The target was a phosphotyrosine protein phosphatase I domain-containing protein.

Target sequence: MRTVLFVCGENTFRSVMSEAIFNADPPEGWHAESAGVQAASAINPVAADLLREVGIDVGGKTPRLVTRDLVAGAARVVTFGCLDRCPAGAREKSEDWPLPGATGKTRDELREVRDELVSRIDRLKASLAPGALPTKG

Starting binder sequence: NLYSNFESEEERESYMNALYYLDKLLERFPELRKTFYEVLEKYGIKPEDLKKGEIKPEIMQKFFSSISGYKGQEFDDLKENILFSLFRLQLMQ

Folding the sequences together gives this model.
Amino acid sequence: MRTVLFVCGENTFRSVMSEAIFNADPPEGWHAESAGVQAASAINPVAADLLREVGIDVGGKTPRLVTRDLVAGAARVVTFGCLDRCPAGAREKSEDWPLPGATGKTRDELREVRDELVSRIDRLKASLAPGALPTKG
Amino acid sequence: NLYSNFESEEERESYMNALYYLDKLLERFPELRKTFYEVLEKYGIKPEDLKKGEIKPEIMQKFFSSISGYKGQEFDDLKENILFSLFRLQLMQ
Repeated sequence: MRTVLFVCGENTFRSVMSEAIFNADPPEGWHAESAGVQAASAINPVAADLLREVGIDVGGKTPRLVTRDLVAGAARVVTFGCLDRCPAGAREKSEDWPLPGATGKTRDELREVRDELVSRIDRLKASLAPGALPTKG
Repeated sequence: NLYSNFESEEERESYMNALYYLDKLLERFPELRKTFYEVLEKYGIKPEDLKKGEIKPEIMQKFFSSISGYKGQEFDDLKENILFSLFRLQLMQ
């Protein structure tokens, strides 16, 4: 079982939604987890609402701090909205999705973030398929 | 360089980016400078050694947990940039 680890600021919106979207239909041999560089006391209730709109129940998820063990145990790491570039080649297993957090956003704007996460996670799942289908020469 | 404890320029850049945003935070919220230096003292970090990579994620997490009443997108963005820059450095090590 290989892990995709989603990391955002407080583990209340972007990373928790990504975990739930990924785990709703995970590729064989994979599951997702999430954490934050800080941990709030609870997930953002708008995140739960937006997931329910697409048939996903986040359950009793509680925000948590990212740890070295979570990072070391992950096969892939996704972060959200780093202002500078992710260091090229430093860790082959990490990438950054420049998506905004929930602060100061309307529900419609947050729904757009949810839809973009669905799209990006679909592409991520395709890239994790074993031996991606070769192009016809 | 006497002040470089990094194995690559990319590591140094990520650390210096964290310091850049920390400096912006303390310029914008100057009343927090005292609390920050108290946290540095608690961890035995001299201000002249800041550029040597001494600021670790747990130190900044302790600093942010010790302050309250700060809200809003400007504060949150600065905090997030500091913590993510240090987290990215951690990923490289």

All structures and outcomes described here reflect computational predictions, not laboratory measurements.

## Design 1

With aspartate in place of Glu80, valine in place of Asn81 and tyrosine in place of Gln93, the binder scored below the starting sequence, which remained the parent sequence. Glu80 had formed a salt bridge with target Arg14, and Asn81 had rested against target Leu83. The shorter aspartate may have reached Arg14 less easily, but the variant could not be placed reliably on the target.

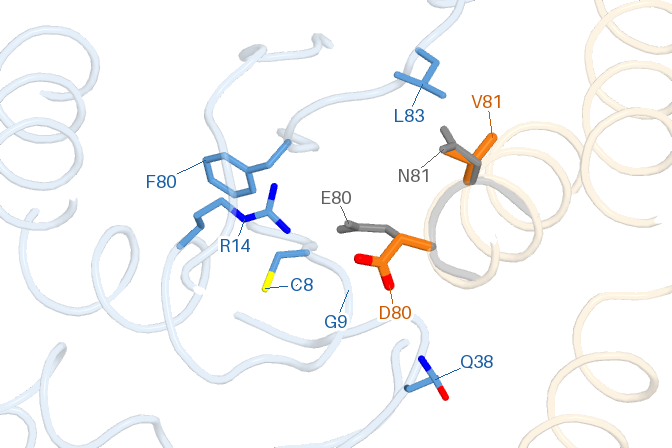
Binder Asp80 and Val81 are overlaid on the parent pose near target Gly9, Arg14 and Leu83, with old side chains gray, new ones orange and target residues blue. In every panel, a dashed line is a polar contact in that particular model; the discussion ignores those that don't recur across predictions.

## Design 2

Lysine in place of binder Glu7 left the prediction essentially unchanged and was not retained. Neither loop residue made a stable target contact, which probably explains the tolerance of a reversed charge.

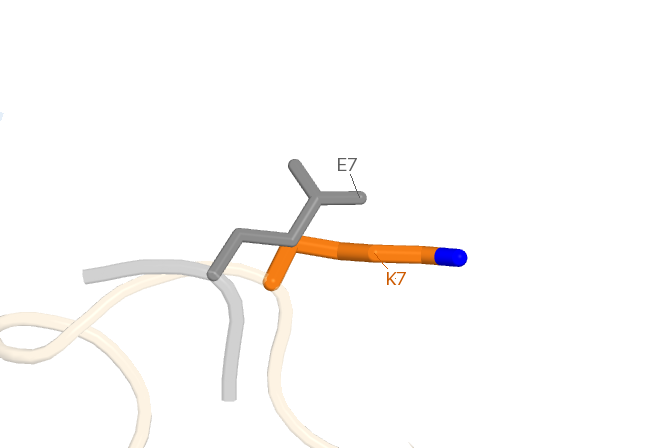
Lysine replaces binder Glu7, with no target residue close enough to draw.

## Design 3

The calculation disfavored tyrosine in place of binder Glu10 together with tryptophan in place of both Phe84 and Met92. Phe84 had nestled among target Val7, Cys8, Gly9, Val37 and Thr79. A larger ring may have crowded this site, although no dependable pose emerged to show it.

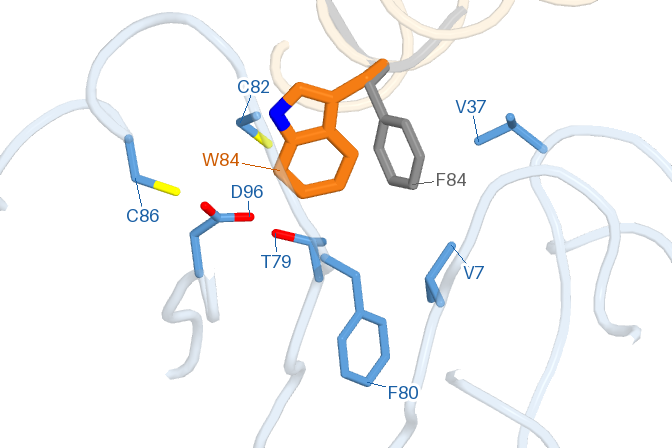
Binder Trp84 is superimposed on the parent pose near target Val7, Val37 and Thr79.

## Design 4

A binder with phenylalanine in place of Leu2, aspartate in place of Glu10 and serine in place of Asn17 scored about level with the parent sequence, which was kept. Asp10 preserved the contact with target Pro87, while Ser17 lost a hydrogen bond to target Asp84, suggesting that this bond was dispensable.

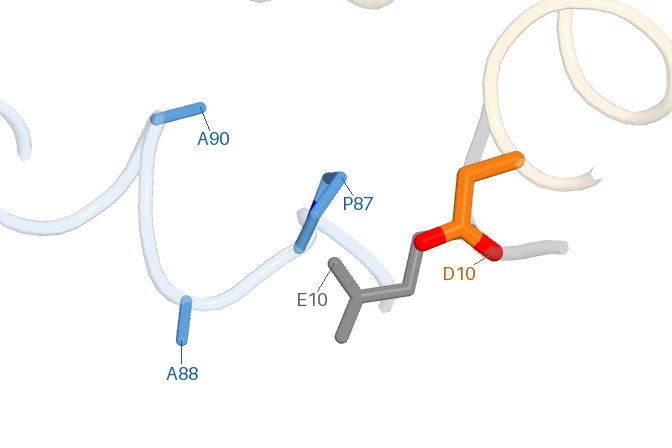
Aspartate replaces binder Glu10 near target Pro87, Ala88 and Ala90.

## Design 5

Phenylalanine in place of binder Ile59, arginine in place of Gln61 and lysine in place of Arg88 were together expected to hurt. Gln61 had hydrogen-bonded to the backbone of target Val37, and Arg88 had lain against target Cys82, Asp84 and Cys86. Disturbing either site could have mattered, but the new arrangement was uncertain.

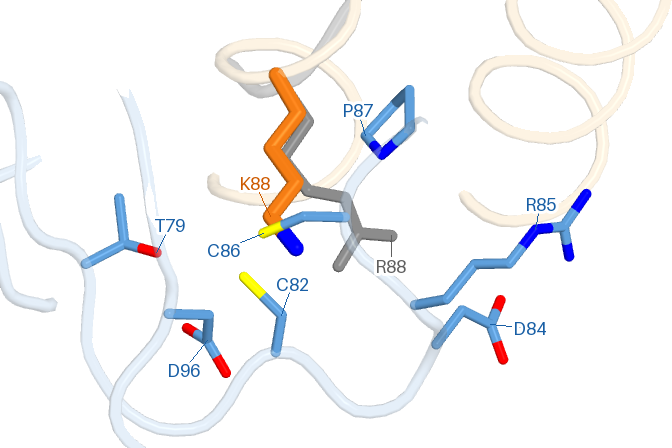
Binder Lys88 is overlaid on the parent pose beside target Cys82, Asp84 and Cys86.

## Design 6

The predicted effect was negative for leucine in place of binder Tyr21, phenylalanine in place of Gln61 and alanine in place of Glu80. No reliable complex was obtained. The new side chains could form neither the hydrogen bond to target Val37 nor the salt bridge to target Arg14, a plausible cost.

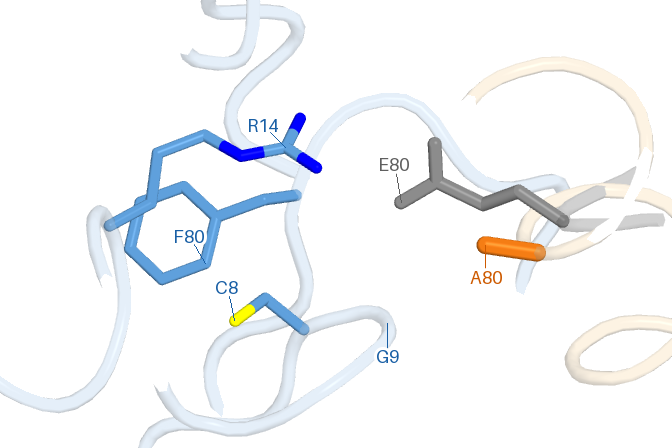
Alanine replaces binder Glu80 near target Gly9 and Arg14.

## Design 7

Methionine in place of binder Glu10, leucine in place of Ser14 and aspartate in place of Leu91 were predicted to weaken binding. Leu91 had leaned on target Val71. Although the new contacts were unresolved, a carboxylate would probably be costly to bury against this nonpolar side chain.

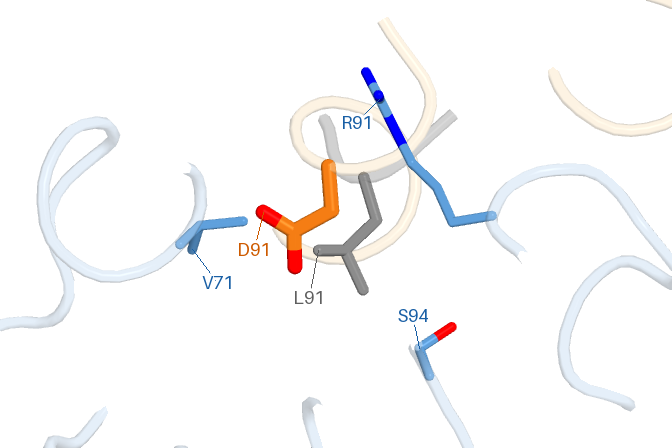
Binder Asp91 is laid onto the parent pose near target Val71 and Arg91.

## Design 8

With tryptophan in place of Phe87, phenylalanine in place of Leu91 and valine in place of Met92, the binder scored below the parent sequence. Phe87 had occupied a hydrophobic patch including target Val7, Val37, Val66 and Val71. Enlarging residues one helical turn apart may have overfilled it, though the variant had no trustworthy pose.

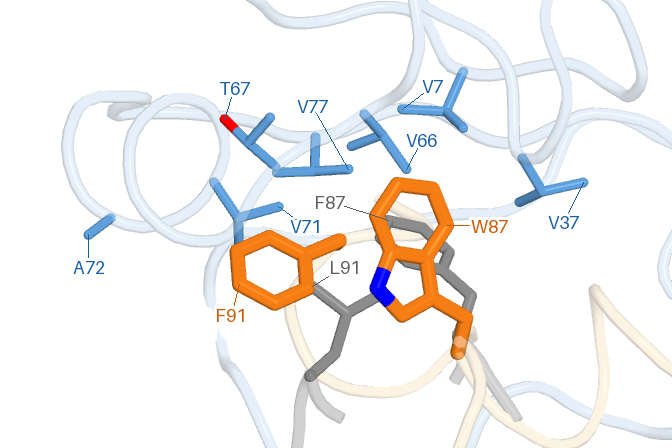
Binder Trp87 and Phe91 are overlaid on the parent pose near target Val37, Val66 and Val71.

## Design 9

Lysine in place of binder Glu54, phenylalanine in place of Arg88 and leucine in place of Gln90 were strongly favored by the calculation, and this design became the parent sequence. Phe88 lay against target Cys82, Arg85, Cys86 and Pro87. Leu90 engaged target Arg68 and Val71, whereas glutamine had only grazed Arg68. Binder Lys54 made no lasting contact.

The binder also shifted, its Glu10 gaining a hydrogen bond to the backbone of target Gly89 and its Glu80 losing the salt bridge. Better burial of nonpolar surface probably outweighed that loss, although no substitution was isolated.

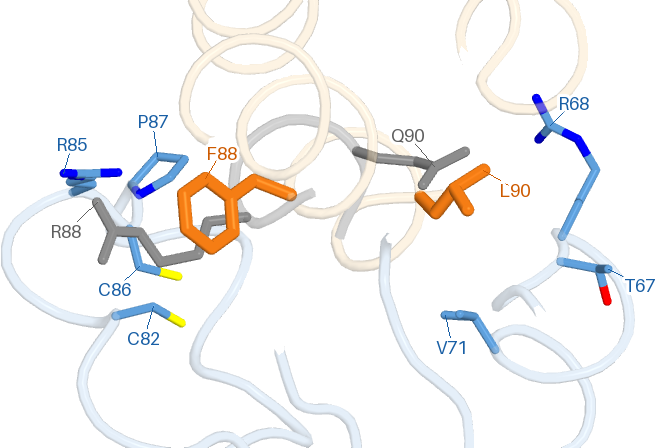
Phenylalanine and leucine replace binder Arg88 and Gln90 near target Arg68, Val71, Cys82 and Pro87.

## Design 10

Leucine in place of binder Pro57 was predicted to strengthen binding greatly and was carried forward. Proline had made no stable contact, and leucine only brushed target Val66, too little to explain the gain. Removing proline may instead have altered the third helix favorably.

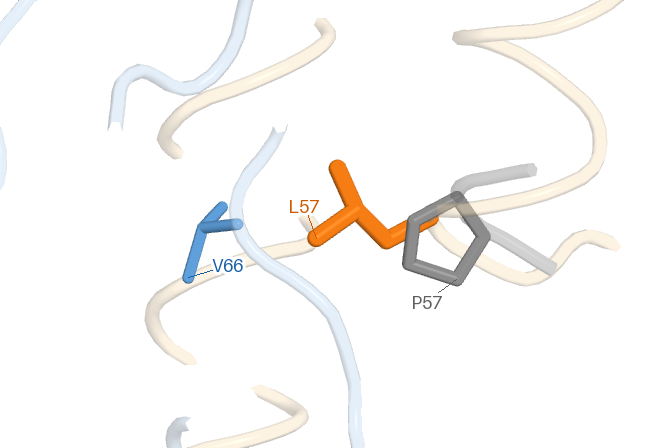
Leucine replaces binder Pro57 near target Val66.

## Design 11

Restoring proline in place of binder Leu57, arginine in place of Phe88 and glutamine in place of Leu90 had a large negative predicted effect. The pose shifted, leaving Arg88 against only target Cys86 and Gln90 without target Val71. The salt bridge to target Arg14 returned but apparently could not compensate. Binder Lys54 was still present, making it an unlikely sole source of the earlier gain.

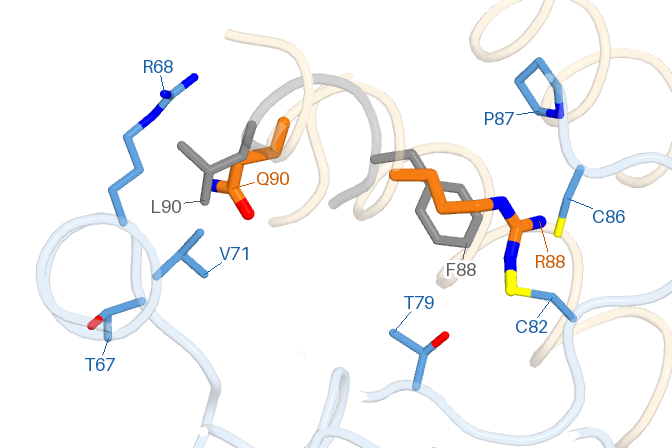
Arginine and glutamine replace binder Phe88 and Leu90 near target Arg68, Val71 and Cys86.

## Design 12

Serine in place of binder Lys46 was predicted to be roughly neutral and was not adopted. This loop position made no persistent target contact with either side chain.

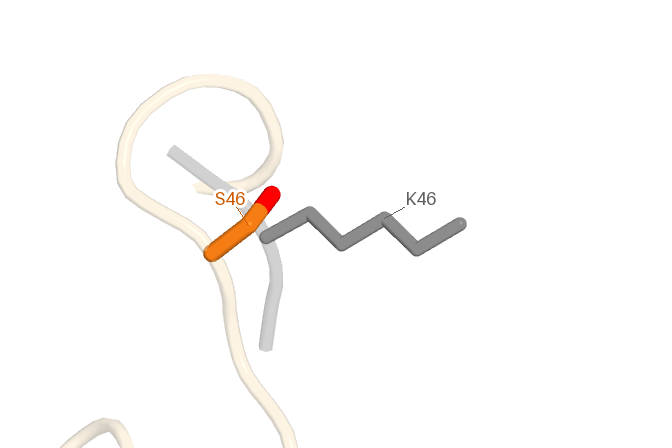
Serine replaces binder Lys46, with no target residue within drawing range.

## Design 13

Proline in place of binder Asn1, arginine in place of Lys79 and asparagine in place of Leu83 were expected to help, and all entered the parent sequence. Arg79 exchanged a hydrogen bond to target Gln38 for a salt bridge with target Glu10, while still touching Gln38. Asn83 kept target Val37 but released Gln38, which binder Phe64 now met. Arginine's longer reach may have contributed, though its effect was not separated.

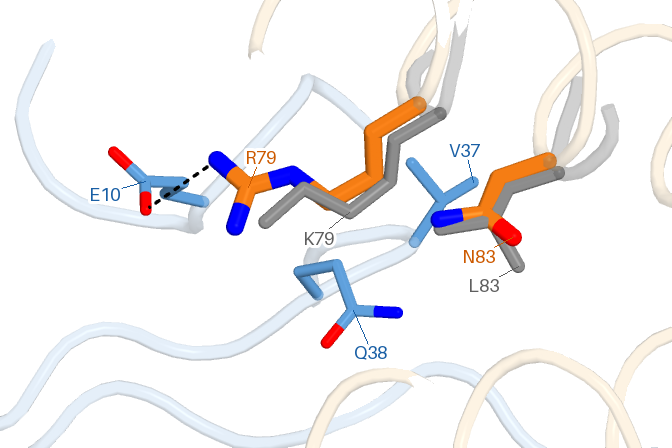
Arginine and asparagine replace binder Lys79 and Leu83 beside target Glu10, Val37 and Gln38.

## Design 14

A binder carrying tyrosine in place of Phe64, glutamate in place of Asn83 and glycine in place of Met92 scored far below the parent sequence. Tyr64 scarcely reached target Gln38, although Glu83 touched it. Gly92 lost methionine's contacts with target Pro87, Gly89 and Ala90, and binder Glu10 lost its hydrogen bonds nearby, suggesting that this part of the interface had loosened.

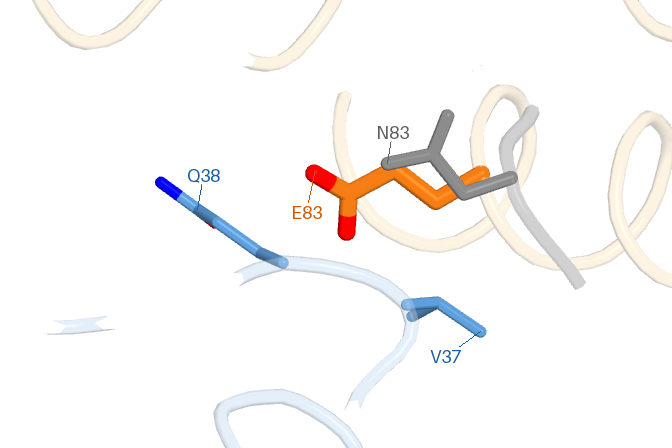
Glutamate replaces binder Asn83 beside target Val37 and Gln38.

## Design 15

Leucine in place of binder Glu10, glutamine in place of Phe64 and histidine in place of Asn83 were strongly disfavored. Leucine could not reproduce glutamate's hydrogen bonds to the backbone of target Ala88 and Gly89, and Gln64 lost target Gln38. Since His83 retained target Val37, the other two substitutions seemed the likelier causes.

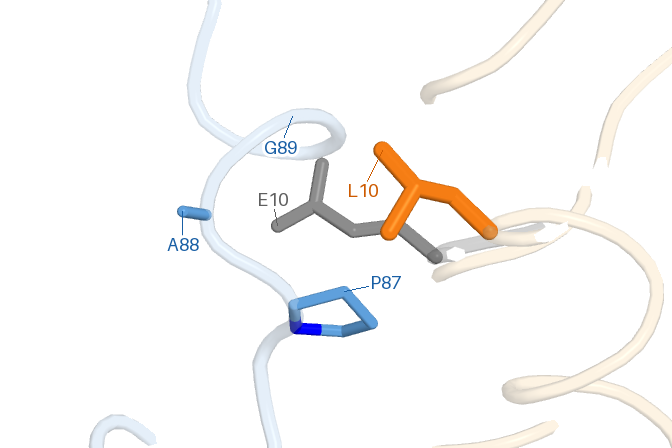
Leucine replaces binder Glu10 near target Pro87, Ala88 and Gly89.

## Design 16

Arginine in place of binder Gln61, leucine in place of Asn81 and serine in place of Phe88 were predicted to weaken binding substantially. Gln61 had hydrogen-bonded to the backbone of target Val37 and Val66, while Phe88 had covered target Cys82, Leu83, Pro87 and Ala90. Small, polar serine probably could not replace that ring, but the new pose was too uncertain to interpret.

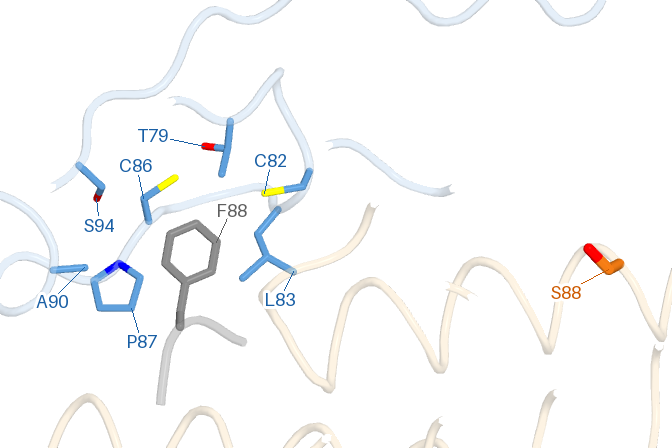
Binder Ser88 is superimposed on the parent pose near target Cys82, Leu83, Pro87 and Ala90.

## The final design and the target's preferences

Design 13 was the best overall, scoring far above the start with a confidently predicted interface. It carried the substituted residues Pro1, Lys54, Leu57, Arg79, Asn83, Phe88 and Leu90.

Final binder sequence: PLYSNFESEEERESYMNALYYLDKLLERFPELRKTFYEVLEKYGIKPEDLKKGKIKLEIMQKFFSSISGYKGQEFDDLRENINFSLFFLLLMQ

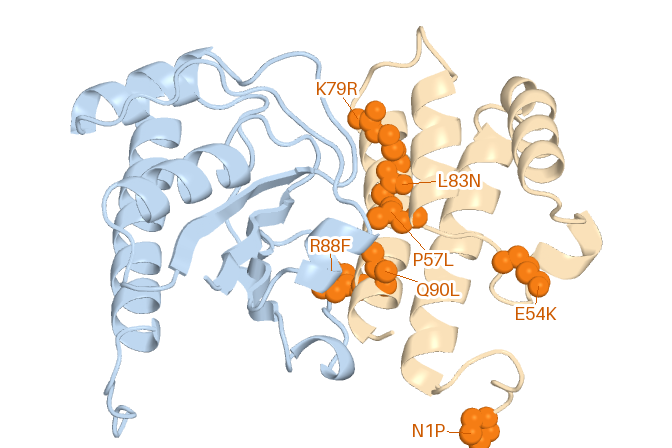
The final complex is shown with the target pale blue, the binder pale orange and side chains that differ from the start as orange spheres.

The predictions favored a hydrophobic face on the binder's fourth helix. Phenylalanines at 84, 87 and 88 covered the target's valine-rich patch and Cys82 loop, extended by Leu90, Leu91 and Met92. Around this core, the favored binder offered hydrogen-bonding side chains, Glu10 and Gln61, to the target backbone, a long cation at 79 to target Glu10, and Phe64 to target Gln38. Leucine at binder position 57 was the only gain isolated by a single substitution, so the other preferences remain inferences.

The calculations argued against tryptophan at binder positions 84 and 87, polar or charged residues at 88, 90 and 91, glycine at 92, proline at 57, and replacing Glu10 or Gln61 with bulky or nonpolar side chains. Overall, they favored closely fitted nonpolar packing bordered by polar contacts, even at the expense of the salt bridge to target Arg14.